The binder covered a mostly helical face of a bacterial anti-sigma factor antagonist, where nonpolar side chains and small residues lie between arginines and lysines.

Target sequence: MDLGLESSERDGFSVLAVSGEVDVATVPRLREQLHGLVAAGSTRIIVDLDSVDFLDSTGLGVLVGALKRVRSHDGTLSLVCTQPRIRKVFEVTGLTKVFDLFDSVDEAVAGTEG

Starting binder, an 86-residue minibinder: MPVFTEEEEERYARIAERLMRLDRFMSRYFRLVERAEAAGDPSLERRIRRLEKIVLRLFREFLRYYLEHEDEIFAGLEVARRRAAQ

This is the structural model for those sequences.
């Protein structure tokens, strides 16, 4: 399955909807899109992973790298993920202590409004 | 056209090995969790916790390396992607 990336705006947040498989073959596109958002001045980012079928360690690395970049601009990056298998990936790698995971974009907006 | 040095090739191979090792342990972890849930077998819990510790350590090592060498990693992935497309 190929990687799908769609960006949109919601209540001052940049929302990046990710679908399909995030692996070594597709992850450069995810990184480029997140880099582009930060370079364009987005400081409030939500990455929606609810349509992701597979997420490997390189995908996790890209997400952490993007979080660090946006935080260097006093911004936020949070995740939307309801799938238990994908959430478990964040749990076993310790990233639930790093990222805020929400059940929906609506909850992510409400939870990170400052 | 990017020039691929022997040193770059060695680094890309090490990155790939670290990723493969980490992903193997993660796969073992998920298979064991799935087996424990399907069987309702609490005896697997100690093995699951041991795999969690290994995965956590390997991921921390990978993440530190990744954050220090991110641009190099993606340059290498681009080279590898172009070779696979030939």
């Amino acid at each position: 399955m190929d990687l799908g990336l769609e960006s949109s705006e919601r209540d001052g947040f940049s929302v990046l909807a990710v679908s399909g498989e995030v692996d070594v073959a597709t992850v450069p596109r995810l990184r480029e899109q997140l880099h582009g958002l930060v370079a364009a001045g987005s400081t409030r980012i939500i990455v929606d992973l609810d349509s992701v079928d597979f997420l490997d360690s390189t995908g996790l690395g890209v997400l952490v790298g993007a979080l660090k970049r946006v935080r260097s601009h006093d911004g936020t990056l949070s995740l939307v993920c309801t799938q238990p298998r994908i959430r478990k990936v964040f749990e076993v790698t310790g990233l639930t202590k790093v990222f805020d995971l929400f059940d929906s974009v609506d909850e992510a907006v409400a939870g990170t409004e400052g | 056209m990017p020039v691929f040095t022997e040193e770059e090739e060695e680094r890309y191979a090490r990155i790939a090995e670290r990723l493969m090792r980490l992903d193997r342990f993660m796969s073992r972890y998920f298979r064991l969790v799935e087996r424990a849930e399907a069987a309702g077998d609490p005896s697997l819990e100690r093995r699951i916790r041991r795999l969690e510790k290994i995965v956590l350590r390997l991921f921390r090592e990978f993440l530190r390396y990744y954050l220090e060498h991110e641009d190099e990693i993606f340059a290498g992935l681009e080279v590898a992607r172009r070779r696979a497309a030939q």

Binder helix 1 lay against target S57, T58, K88, V89 and V92. Helix 2 crossed target S57, L60, G61, V62, V64, T93 and L95, while helix 3 met target V27, P28, R31, V62 and R69. All structures and effects on binding described here came from a prediction model, not from experiments. Every change was made in the binder, on the best design so far, called the parent.

## Variant 1

M26H with F30Y made predicted binding much weaker. On helix 1, M26 had rested on target V89, whereas histidine only grazed target S57 and T93. Y30 kept target V89 but lost K88. Both changes added polarity near a valine, which probably suited it poorly.

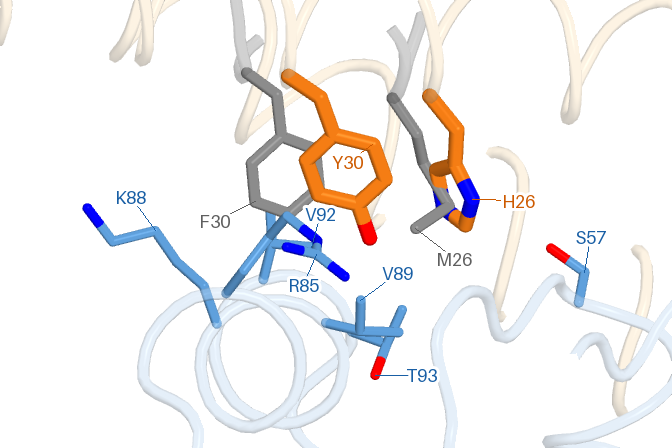
F30Y and M26H near target S57, K88, V89 and T93, with old side chains gray, new ones orange and target residues blue. These views use one predicted model apiece and draw its polar contacts as dashes; a bond that most other predictions lack is treated as absent in the text.

## Variant 2

The variant with F62K and L77Q was far inferior by the score. F62 on helix 2 had leaned on target S57, and L77 on helix 3 had brushed target V24. The model found no reliable placement for this variant, so any cost of replacing these nonpolar groups could not be traced to contacts.

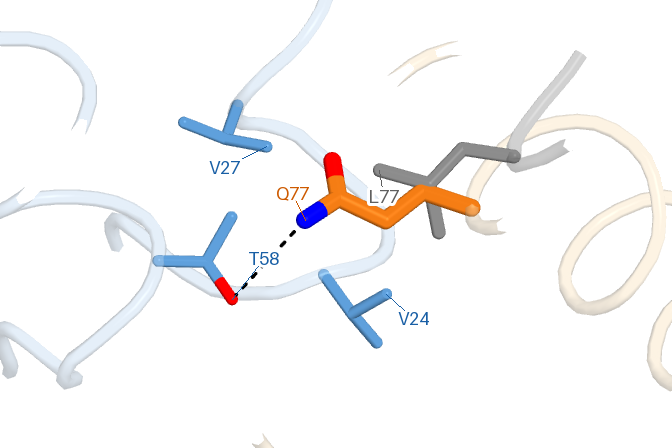
L77Q with target V24, V27 and T58.

## Variant 3

Predicted affinity was lower with F30S and F59Y. Serine gave up the hold of F30 on target K88 and V89. On helix 2, Y59 still met target L60, T93 and L95, but may have pushed its hydroxyl into largely nonpolar surroundings.

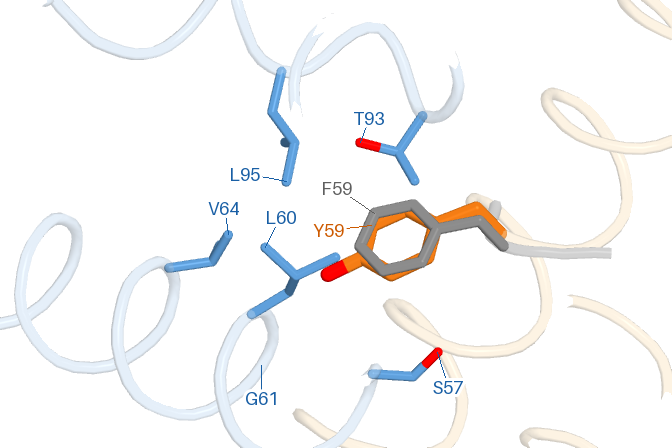
F59Y with target L60, T93 and L95.

## Variant 4

Y66S and L77V together gave weaker predicted binding. The Y66 ring on helix 2 had covered target G61 and V62, and serine made no lasting contact. V77 settled against target V24 and T58, apparently too little to offset this and other lost packing.

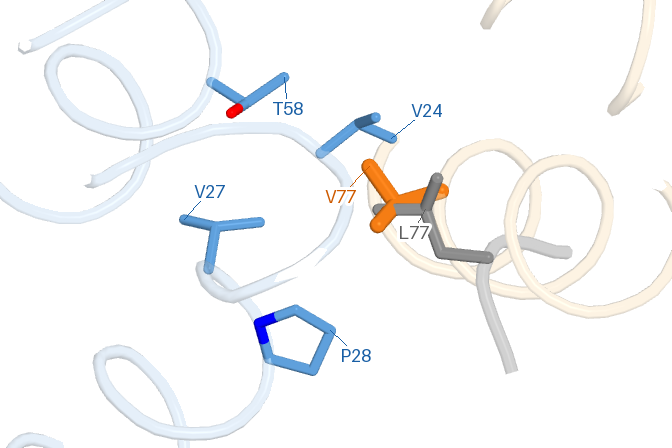
L77V with target V24, V27, P28 and T58.

## Variant 5

With D23Y, F62L and L67P, predicted affinity was far lower. D23 had skimmed target D56 and S57, F62 had contacted S57, and L67 had lain at the edge of target V64, G65 and K68. No dependable complex emerged. Proline may have disrupted helix 2, though the other changes could also have contributed.

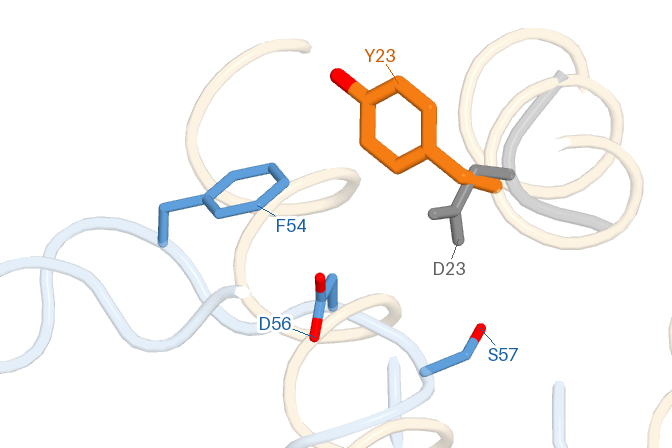
D23Y, overlaid on the parent's pose, with target F54, D56 and S57.

## Variant 6

L63D plus Y66W left predicted binding much weaker. Position 63 on helix 2 traded packing on target V64 for a salt bridge to K68. W66 still covered target G61 and V62 and added a hydrogen bond to the G61 backbone. The new polar contacts probably could not repay placing a charge beside a valine.

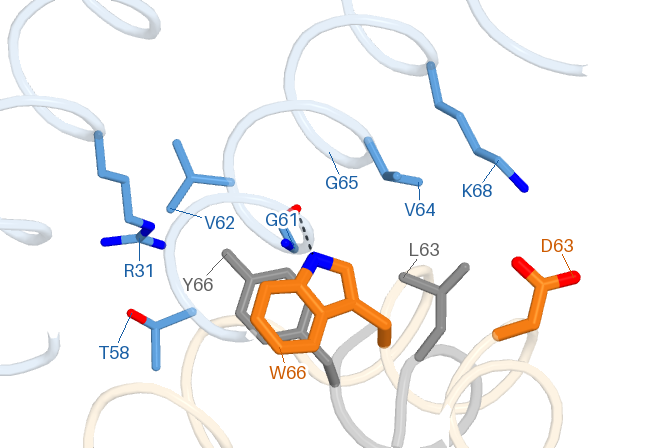
Y66W and L63D with target G61, V62, V64 and K68.

## Variant 7

F59Q and Y66H produced a variant far inferior by the score. Of the target residues under F59, glutamine retained T93 but not L60 or L95. H66 hydrogen-bonded to the target G61 backbone but let go of V62. Both positions thus lost nonpolar contact, a likely cause.

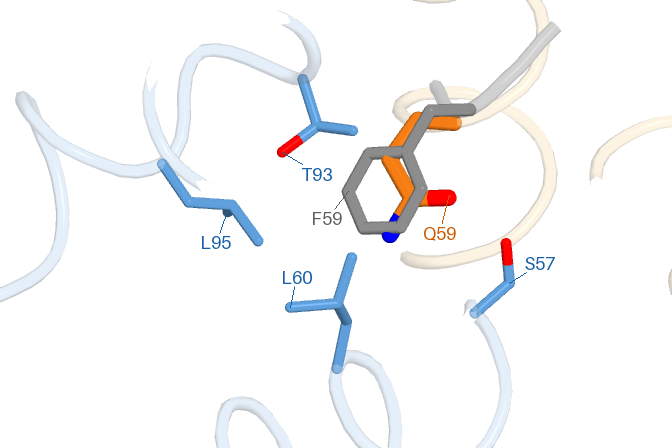
F59Q with target S57, L60, T93 and L95.

## Variant 8

Predicted binding was weaker for L56H with F59V. H56 on helix 2 touched target T93, as leucine had. V59 also reached T93 but fell short of target L60 and L95, suggesting that this site needed length as well as nonpolar character.

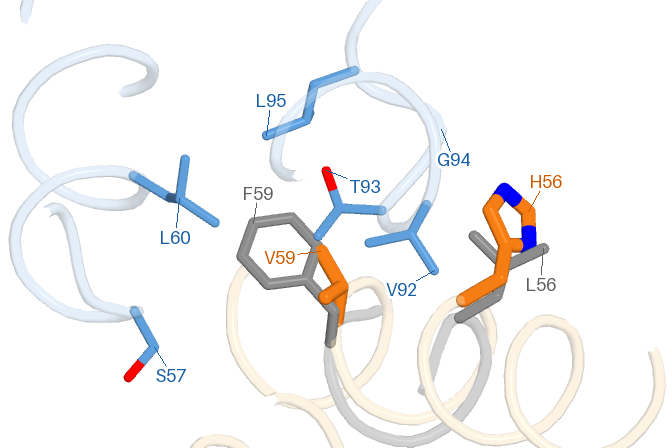
F59V and L56H with target L60, T93 and L95.

## Variant 9

Combining M26V with Y66H gave much lower predicted affinity. The shorter V26 lost methionine's contact with target V89. H66 again bonded to the target G61 backbone while leaving V62, and that bond seemed a poor substitute for the packing.

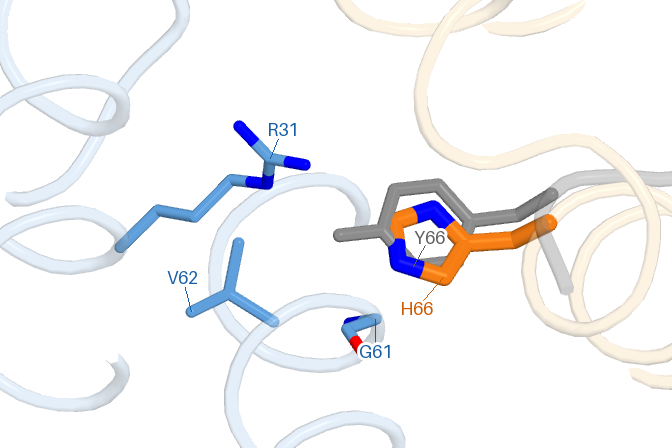
Y66H with target R31, G61 and V62.

## Variant 10

M20A with F30L gave stronger predicted binding, and this variant became the parent. Position 20 had no consistent target contact before or after, and L30 met target K88 and V89 just as phenylalanine had. Binder D23 gained a hydrogen bond to the target S57 backbone, but so had several inferior variants. The contacts did not explain the gain.

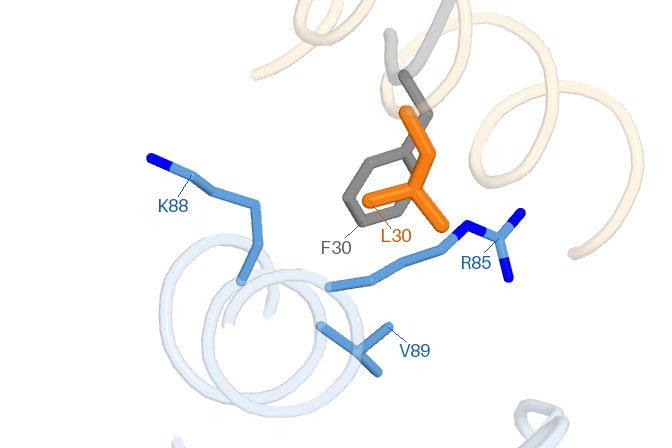
F30L with target R85, K88 and V89.

## Variant 11

Predicted affinity was far lower after F59S, E70W and L77N. S59 held only target T93, losing L60 and L95. W70 on helix 3 spread over target R31, G61, V62 and G65 but forfeited glutamate's salt bridges to R31 and R69. N77 stayed beside target V24. The added aromatic surface apparently did not compensate for the losses.

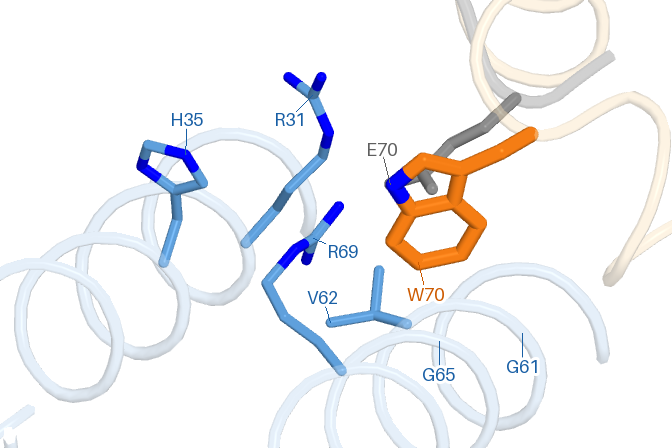
E70W with target R31, G61, V62, G65 and R69.

## Variant 12

The variant carrying D23N and E45L was superior by the score and became the parent. D23 on helix 1 had hydrogen-bonded to target S57 while sitting near the like charge of D56. Neutral asparagine kept the S57 bonds and added one to D56, plausibly turning repulsion into attraction. Position 45 stayed off the interface, although a contribution from it could not be excluded.

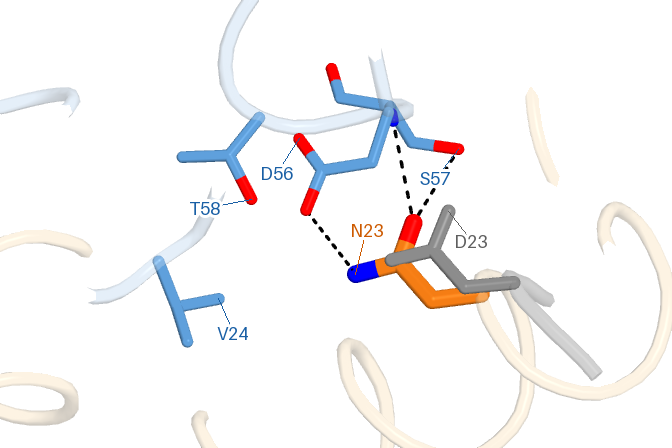
D23N with target D56 and S57.

## Variant 13

Y29K and Y66W made predicted binding much weaker. On helix 1, K29 kept target V92 but lost tyrosine's contact with K88, whose charge may have repelled it. W66 shifted from target G61 and V62 to T58 and G61. Binder N23 also lost its bonds to target D56 and the S57 backbone.

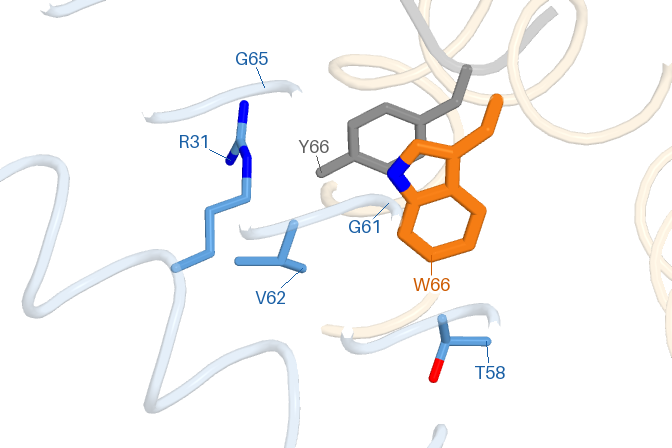
Y66W with target T58, G61 and V62.

## Variant 14

N23H, L56H and L63F left predicted affinity about unchanged, and the parent was kept. H23 rested on target F54 and D56 without asparagine's hydrogen bonds. H56 kept target T93, added G94 and bonded to the E91 backbone. F63 extended beyond target V64 to L60, G61 and L95. Gains and losses may have cancelled.

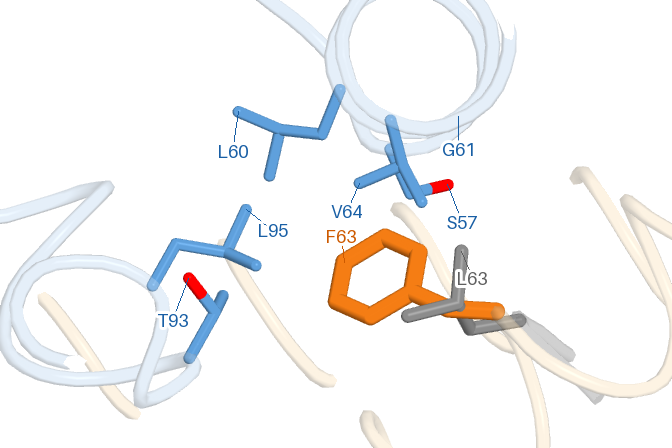
L63F with target L60, G61, V64 and L95.

## Variant 15

For Y29M with F59Y, predicted binding was far weaker. Methionine lost the grip of Y29 on target K88 and V92. Y59 preserved the contacts of F59 with target S57, L60, T93 and L95, so the visible loss was at 29, though the added hydroxyl may also have been costly.

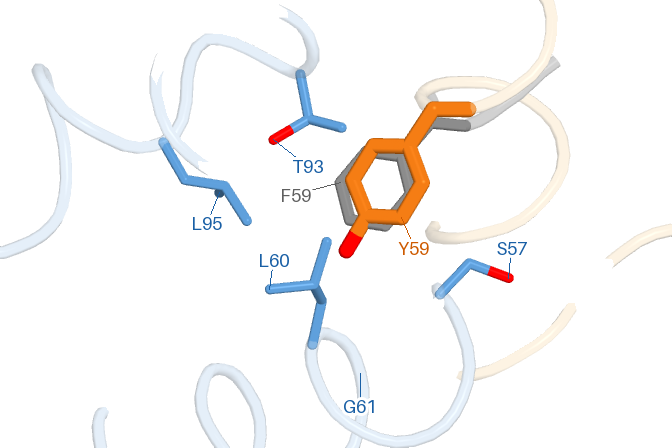
F59Y with target S57, L60, T93 and L95.

## Variant 16

F59S paired with L77M was inferior by the score. Serine retained target T93 but vacated S57, L60 and L95. M77 added target T58 to its contact with V24, and binder L63 reached target L95, but these gains seemingly could not replace the ring.

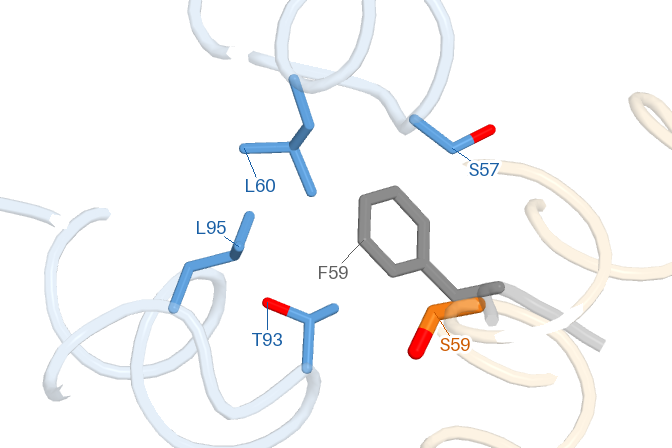
F59S with target S57, L60, T93 and L95.

## Variant 17

L22F and Y66A yielded much lower predicted affinity. F22 on helix 1 met target S57, as leucine had, while A66 no longer covered target G61 and V62. Glycine leaves backbone exposed for a flat ring to lie on, so removing the tyrosine was the likelier cause.

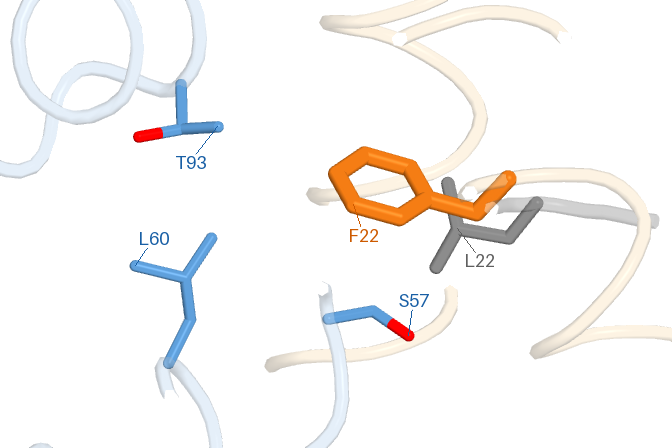
L22F with target S57, L60 and T93.

## Variant 18

With L32V, G76A and L77V, predicted binding was stronger, and all were carried forward. Positions 32 and 76 stayed clear of the target, though alanine may have steadied helix 3. V77 added target P28 to leucine's contact with V24. On helix 1, L30 gained target V92, V33 reached K88 and E37 formed a salt bridge with K88, while some other packing was lost. No single change could be credited.

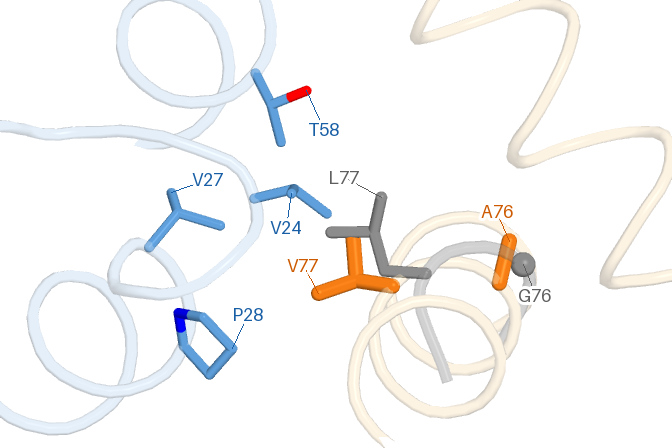
L77V and G76A with target V24, V27, P28 and T58.

## The resulting design

Variant 18 was the best overall, with a confidently modelled interface and far higher predicted affinity than the start. It carried M20A, D23N, F30L, L32V, E45L, G76A and L77V.

Final binder: MPVFTEEEEERYARIAERLARLNRFMSRYLRVVERAEAAGDPSLLRRIRRLEKIVLRLFREFLRYYLEHEDEIFAAVEVARRRAAQ

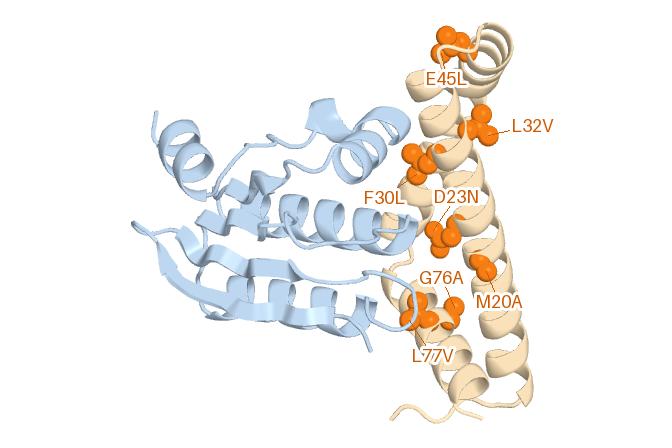
The final complex, with the target pale blue, the binder pale orange and side chains that differ from the start as orange spheres.

## What this target wants

The predictions favored phenylalanine at binder position 59, against target L60, T93 and L95, and tyrosine at 66, over target G61 and V62. Every variant replacing either was inferior, although each carried other changes too. Nonpolar side chains suited position 30 at target V89, 63 at V64, 74 at V27, P28 and V62, and 77 at V24. Tyrosine at 29 and phenylalanine at 62 also appeared worth keeping.

Around this core, the predictions favored a neutral hydrogen-bonding residue at binder position 23, beside target D56 and S57. The best design also placed acidic E70 against target R31 and R69, D71 against R31, and E37 against K88.

The predictions argued against smaller or more polar residues at 59 and 66, tryptophan at 66, charge at 62 or 63, and proline in helix 2. A new hydrogen bond or salt bridge generally did not make up for lost nonpolar packing.